User: The target is a DUF4258 domain-containing protein: MTTKMDDNLIARLVDSGNYQFRKHAAERAAERGIDPLDVKEAILNGKIIEHYPDDPRGYSFLVSGKSREIKYTHIVCGYQDGILWIITVYEPDPEDWHDPYQRRC
The starting binder is: EEYVLERLEVDDDDDGDDLVIEFEFRNVDDGSEVWVRVVINPNGDTFRFDFDPSPNRRSRRLIFGIAMKILRRVMERRRRRRRR

Structure prediction before any mutation:
Amino acid sequence: MTTKMDDNLIARLVDSGNYQFRKHAAERAAERGIDPLDVKEAILNGKIIEHYPDDPRGYSFLVSGKSREIKYTHIVCGYQDGILWIITVYEPDPEDWHDPYQRRC
Amino acid sequence: EEYVLERLEVDDDDDGDDLVIEFEFRNVDDGSEVWVRVVINPNGDTFRFDFDPSPNRRSRRLIFGIAMKILRRVMERRRRRRRR
């Protein structure tokens, strides 16, 4: 049985510096004016809202959180060898989400 | 606020080690400095960032944007040289 990621583990990983950005995630963050500390803060204050065990790239999951800004950031993460991987970041589209936590349909 | 890049150091070892890029930015108004270290794996597909000290959020966003543009150019030049 695979150990399920929880909010406390991801918070510890980012707080201890055990996280890395995929190139795509860093590029998208820069385009959106979201710096790496904004992402760290969003994870520290966020929670896991979806799990993707069938992701072809390996198990991944979605974190929803915000920094001191008003807007929520969604962060797709993976975990391997004690490192949290930031796969992509985006702002939830209201057409796809009722609120930052609940997907439409 | 405005920042200028005072120094760029690239530690590009030949043996497939991580690429380490260090930026020194200076605030034009008060002369304060921010160091940014970026560590990129040999495949070029993962990035780690460190700001020292951590500036306010507006400054971080500006510095991060500039650094990513420069990184793109550095990575392109490195790829061209290594293909030879």

Expert: All structures and outcomes here are computed, and none is measured.

User: What is the expected effect of the binder mutations Phe49Leu, Phe51Leu, Arg57Lys and Arg61Ile?

Expert: They are expected to diminish binding greatly, so the starting design remains the baseline. In it, both phenylalanines touch target Pro36, Arg57 forms salt bridges with target Asp38 and Glu41, and Arg61 hydrogen-bonds to target Gly33. The mutant cannot be placed reliably, so its contacts are unknown.

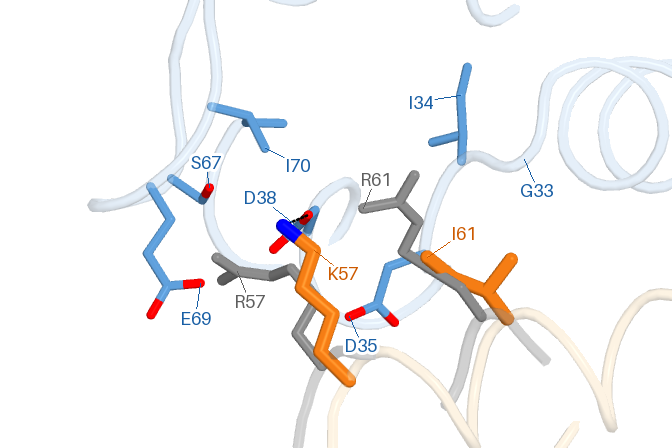
Arg57Lys and Arg61Ile, with old side chains gray, new ones orange, and target residues including Gly33, Asp38 and Glu69 blue. In every panel, a dashed line is a polar contact in that particular model; only those that persist from model to model count as bonds in the text.

User: Gain, loss or no change from Asp15Val, Thr46Ser and Phe47Met?

Expert: Essentially no predicted change, and the baseline stays. Serine keeps threonine's hydrogen bond to target Gln20. Methionine keeps the backbone bond to target Phe21, which needs no aromatic ring, and adds contact with target Ala26. Binder position 15 makes no lasting contact either way.

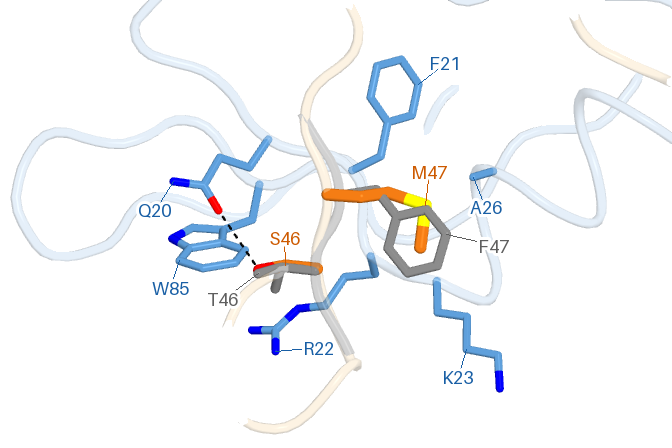
Phe47Met and Thr46Ser beside target Gln20, Phe21, Lys23 and Trp85.

User: I'm thinking about Glu22Arg, Val36Leu and Arg48Lys. Worth it?

Expert: Probably, yes. A gain is predicted, and this design becomes the baseline. Binder position 48 trades contact with target Gln20 for a hydrogen bond to the target's Gly17 backbone, while binder Phe51 loosens from target Pro36. The other two positions make no steady contact, so the interface does not clearly explain the gain.

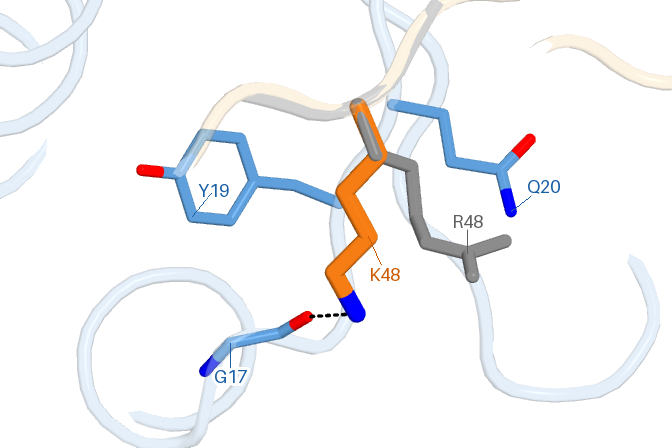
Arg48Lys beside target Gly17, Tyr19 and Gln20.

User: Compare the Thr46Val, Phe51Met, Arg57Trp and Arg60Val design with the baseline: which binds more tightly?

Expert: The baseline, by a wide predicted margin. The mutant has no dependable placement, but its side chains cannot supply Thr46's hydrogen bond or the arginines' salt bridges to target Asp35, Asp38 and Glu69. Hydrophobic residues probably suit that acidic patch poorly.

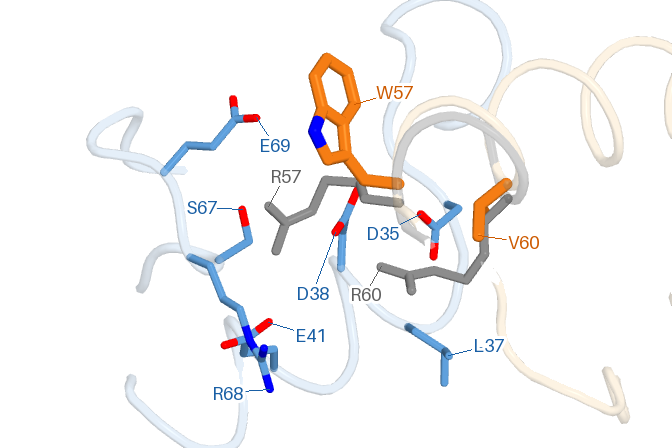
Arg57Trp and Arg60Val laid onto the baseline pose, near target Asp35, Asp38 and Glu69.

User: Any binding benefit from Asp45Ser, Phe51Ala, Phe64Tyr and Arg79Tyr?

Expert: None; the set is a predicted liability. Binder Ser45 keeps the backbone bond to target Lys23, and Tyr64 keeps the ring's contacts while adding a hydrogen bond to target Ala26. Ala51 gives up a faint touch on target Pro36, and Tyr79 removes a positive charge near target Lys23. These contacts do not explain the loss.

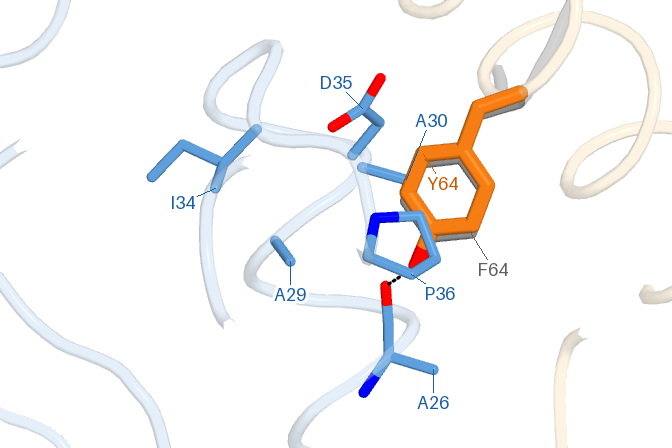
Phe64Tyr among target Ala26, Ala29, Ala30 and Pro36.

User: What should Thr46Trp, Phe47Leu, Arg60Leu and Arg61Ile do to binding?

Expert: They are expected to diminish it sharply. Binder Trp46 rests against target Phe21, Arg22 and Trp85 but loses the bond to target Gln20. Leu47 preserves its position's contacts, and Ile61 still touches target Gly33. Leu60 keeps the packing without the salt bridges to target Asp35 and Asp38, suggesting that packing cannot replace the polar contacts.

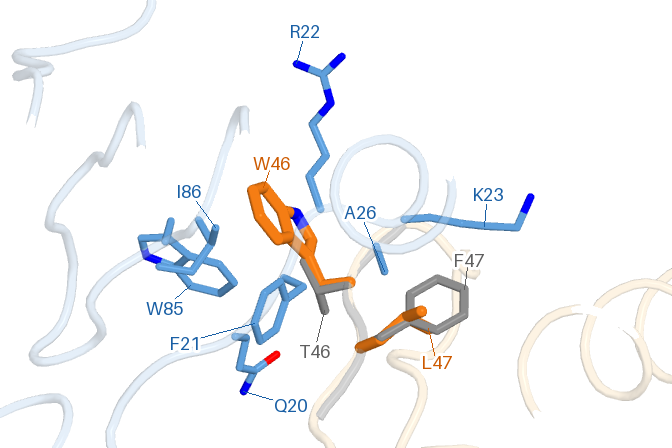
Thr46Trp and Phe47Leu beside target Gln20, Phe21, Arg22 and Trp85.

User: Gain, loss or no change from Phe47Tyr, Arg57Ala, Arg61Gly and Met68Phe?

Expert: A large predicted loss. Both new aromatics keep their predecessors' contacts. Binder Ala57 loses the salt bridges to target Asp38 and Glu69, and Gly61 loses contact with target Gly33, making these likelier causes. Glycine may also destabilize the binder's helix.

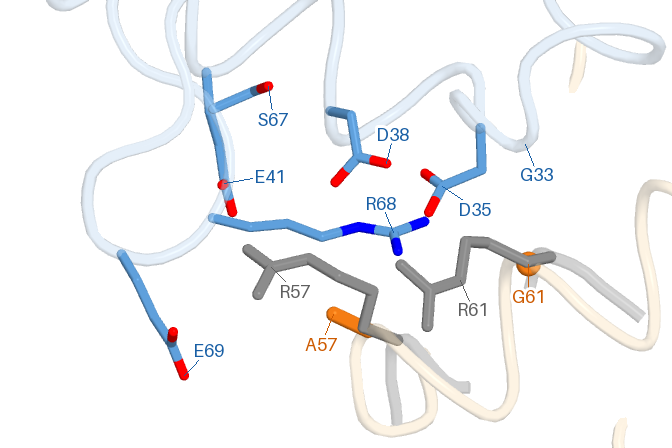
Arg57Ala and Arg61Gly near target Gly33, Asp38 and Glu69.

User: I'm considering Thr46Ser, Phe47Met, Phe51Trp and Arg81Glu. Worth it?

Expert: Probably, yes. Binding is predicted to improve, and all four enter the baseline. Where binder Phe51 only grazes target Pro36, the larger Trp51 lies against target Leu37. Binder Arg61 gains contacts, including a salt bridge to target Asp38 and a hydrogen bond to the target's Arg68 backbone. Ser46 and Met47 retain their hydrogen bonds, and position 81 stays off the interface. Trp51 plausibly contributes, but no design isolates it.

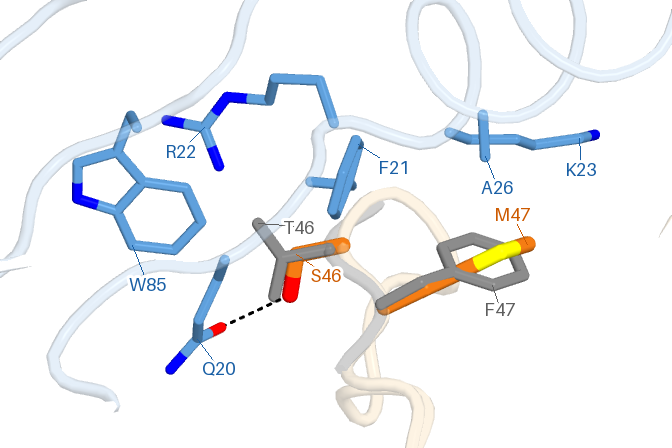
Thr46Ser and Phe47Met beside target Gln20, Phe21, Lys23 and Trp85.

User: Which binds more tightly, the baseline or a design with Asp45Glu, Lys48Arg, Phe49Tyr and Phe64Thr?

Expert: The baseline, by far, in the predictions. The mutant's position is uncertain. In the baseline, Asp45 bonds through its backbone and Lys48 hardly reaches the target, whereas both phenylalanines cover target Ala26 and Pro36. Disturbing that hydrophobic cluster is a plausible cause.

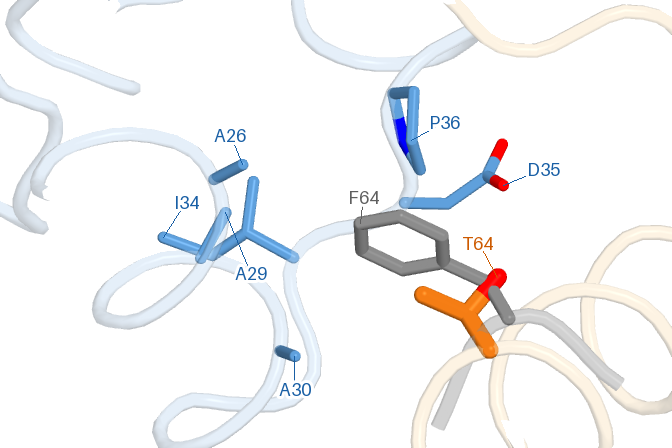
Phe64Thr beside target Ala26, Ala30, Ile34 and Pro36.

User: Any benefit from Gly44Ala, Lys48Ile, Arg60Lys and Phe64Trp?

Expert: None; a severe loss is predicted, with no trustworthy complex. Binder Gly44 and Lys48 only skim the target. Lysine may not reproduce Arg60's bridges to target Asp35 and Asp38, and tryptophan may be too large for Phe64's site.

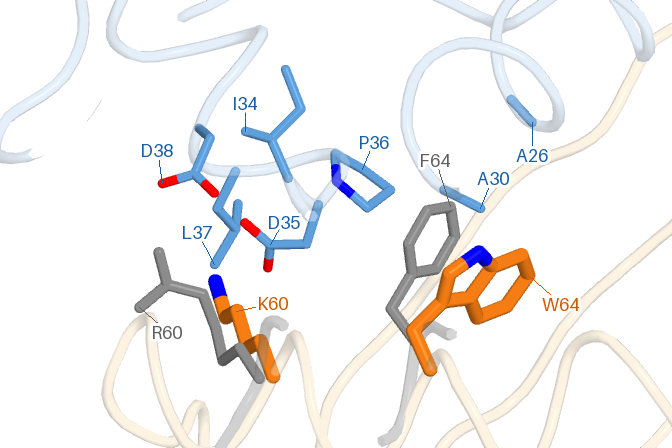
Phe64Trp and Arg60Lys laid onto the baseline pose, near target Ala30, Asp35 and Asp38.

User: What is the expected effect of Lys48Asn, Trp51Val and Arg61Tyr?

Expert: Much weaker binding is expected. Binder Asn48 gains a hydrogen bond to target Tyr19, and Val51 still meets target Leu37. Tyr61, however, loses all the arginine's contacts, including bridges to target Asp38 and Glu69, and binder Phe64 leaves target Ala26, Ala29 and Ala30. Those losses probably outweigh the new bond.

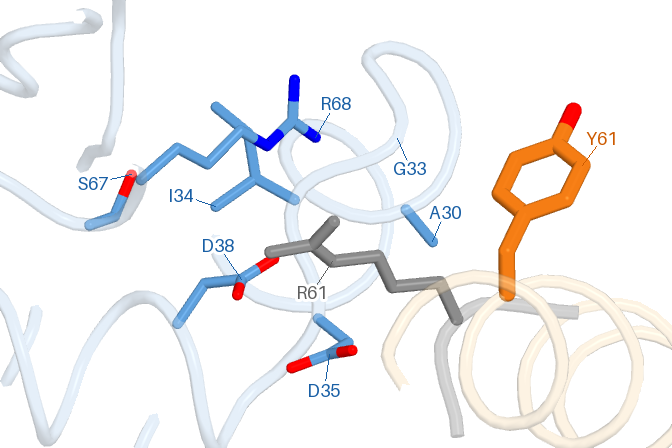
Arg61Tyr near target Gly33, Ile34, Asp38 and Arg68.

User: Gain, loss or no change from Lys48Glu, Phe49Trp, Arg57His and Phe64Leu?

Expert: A large computed loss. The binder shifts: Glu48 meets target Phe21 and Pro36, Trp49 takes over much of Phe64's surface, and Leu64 retains only target Ala30. His57 loses the salt bridge to target Glu41 and bonds to the target's Arg32 backbone. The new contacts apparently fail to compensate.

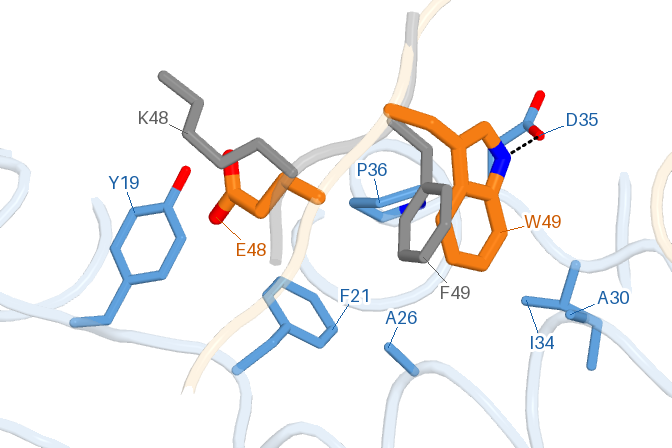
Phe49Trp and Lys48Glu near target Phe21, Ala26 and Pro36, with the old binder laid onto the new pose.

User: Are Gly44Ser, Phe49Tyr, Arg57Met and Met68Gln worth making?

Expert: Probably not; binding is predicted to fall. Binder Ser44 adds a hydrogen bond to target Arg22, but Tyr49 loses target Phe21 and Ala26, Gln68 loses target Ala26 and Glu27, and Met57 cannot bridge to target Glu41. Reduced packing and lost charge may both matter.

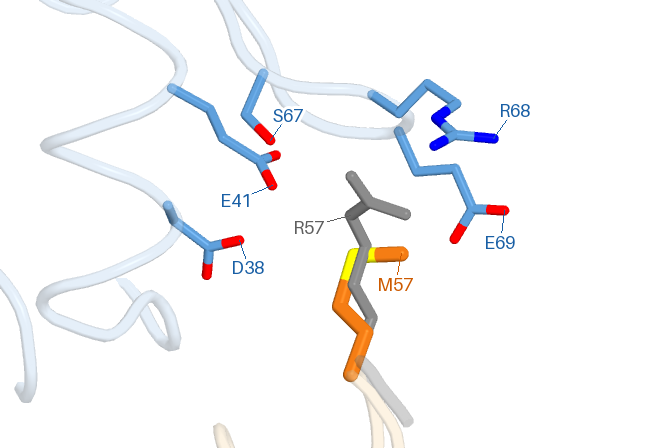
Arg57Met near target Asp38, Glu41 and Arg68.

User: Compare Met47Ile, Arg60Lys and Arg61Glu together with the baseline: which binds more tightly?

Expert: The baseline is predicted to bind far better. No reliable arrangement emerges for the mutant, so the fate of Met47's backbone bond is unknown. Glu61 puts negative charge where arginine pairs with target Asp38 and Glu69, so repulsion is plausible, and Lys60 may weaken the neighboring bridges.

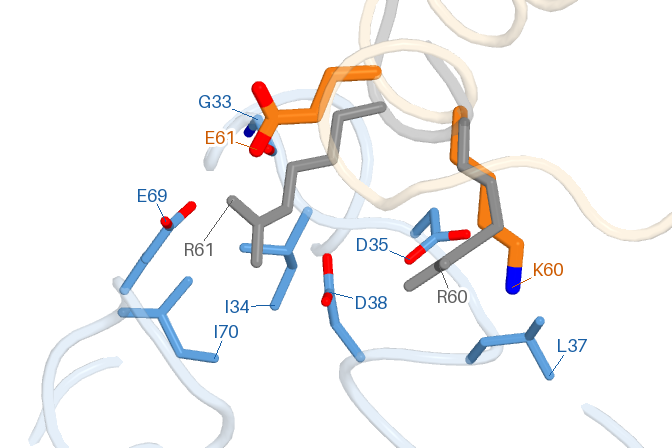
Arg61Glu and Arg60Lys laid onto the baseline pose, near target Asp35, Asp38 and Glu69.

User: Any benefit from Ser46Tyr, Lys48Thr, Arg60Ser and Arg61Tyr?

Expert: None; they are a major predicted liability. Binder Tyr46 gains packing but loses the hydrogen bond to target Gln20, which Thr48 now touches. Ser60 and Tyr61 both hydrogen-bond to target Asp35, seemingly a poor exchange for the arginines' salt bridges.

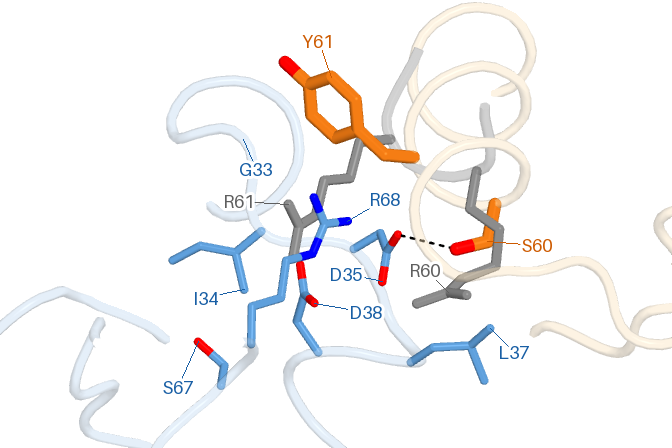
Arg61Tyr and Arg60Ser near target Gly33, Asp35 and Asp38.

User: How should Met47Lys, Lys48His, Arg61His and Phe64Arg affect binding?

Expert: They are expected to diminish it greatly. The new contacts are too uncertain to read. Histidine is shorter than arginine and mostly neutral, so Arg61's salt bridges probably go, while Arg64 brings charge to a largely nonpolar site.

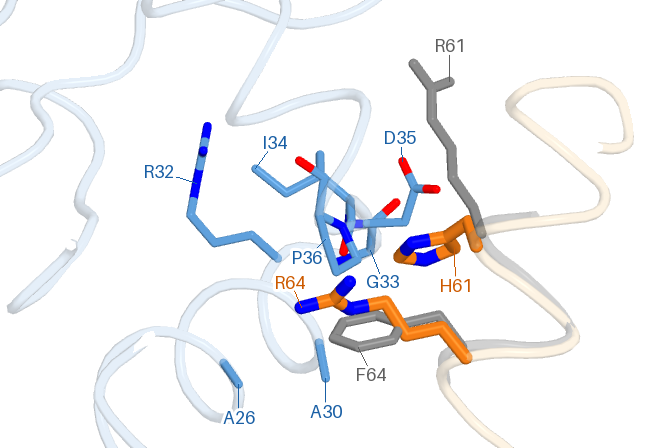
Phe64Arg and Arg61His laid onto the baseline pose, near target Ala26, Ala30 and Ile34.

User: Gain, loss or no change from Phe49Trp, Arg61Lys and Phe64Ile?

Expert: A large predicted loss, with no convincing bound structure. Hydrophobicity and charge are conserved, which suggests that shape matters too, whether in the phenylalanines' fit around target Ala26 and Pro36 or in arginine's branched tip.

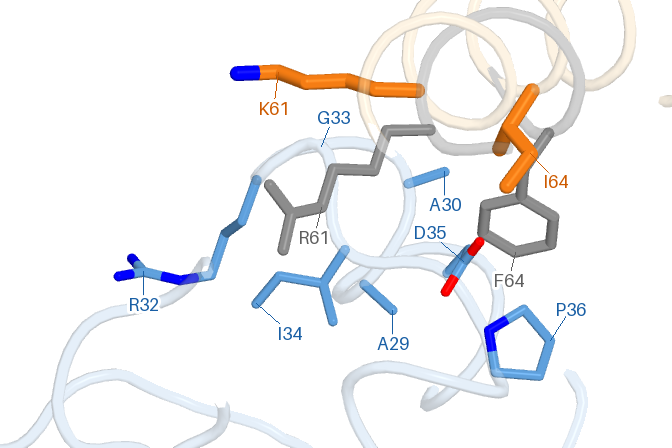
Arg61Lys and Phe64Ile beside target Ala30, Gly33, Ile34 and Pro36.

User: I'm thinking about Asp45Asn, Ser46Gln, Lys48Arg and Arg60Pro. Worth it?

Expert: Probably not; binding is predicted to fall steeply. Binder Asn45 keeps its backbone bond and position 48 stays marginal, but Gln46 loses the bond to target Gln20. Pro60 gives up the salt bridges and contact with target Leu37, and may distort the binder's helix.

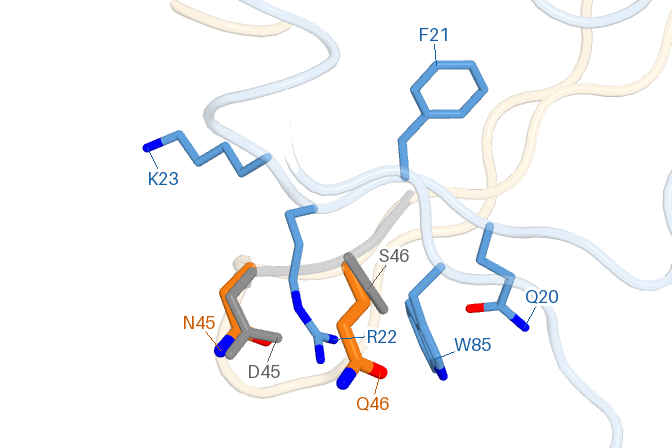
Ser46Gln and Asp45Asn beside target Gln20, Lys23 and Trp85.

User: Which design is best overall, and what does this target want?

Expert: The best predicted design carries Glu22Arg, Val36Leu, Thr46Ser, Phe47Met, Arg48Lys, Phe51Trp and Arg81Glu: EEYVLERLEVDDDDDGDDLVIRFEFRNVDDGSEVWLRVVINPNGDSMKFDWDPSPNRRSRRLIFGIAMKILRRVMERRRRERRR

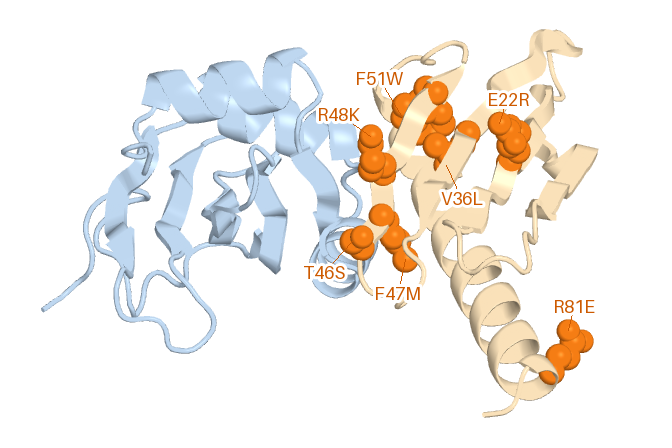
The final complex, with the target pale blue, the binder pale orange and side chains that differ from the start as orange spheres.

The predictions favor a binder whose backbone at positions 45 and 47 bonds to target Lys23 and Phe21. Either phenylalanine or methionine serves at 47, with a small hydroxyl side chain at 46 for target Gln20. They favor binder Phe49, Phe64 and Met68 over the nonpolar surface around target Ala26, Ala30 and Pro36, and accommodate Trp51 against target Leu37. They also favor arginines at binder positions 57, 60 and 61, facing target Asp35, Asp38, Glu41 and Glu69.

The predictions argue against replacing those arginines, even with lysine, reshaping binder positions 49, 64 or 68, or putting a bulky residue at 46. Every design changes several residues at once, so these preferences are inferred from recurring patterns.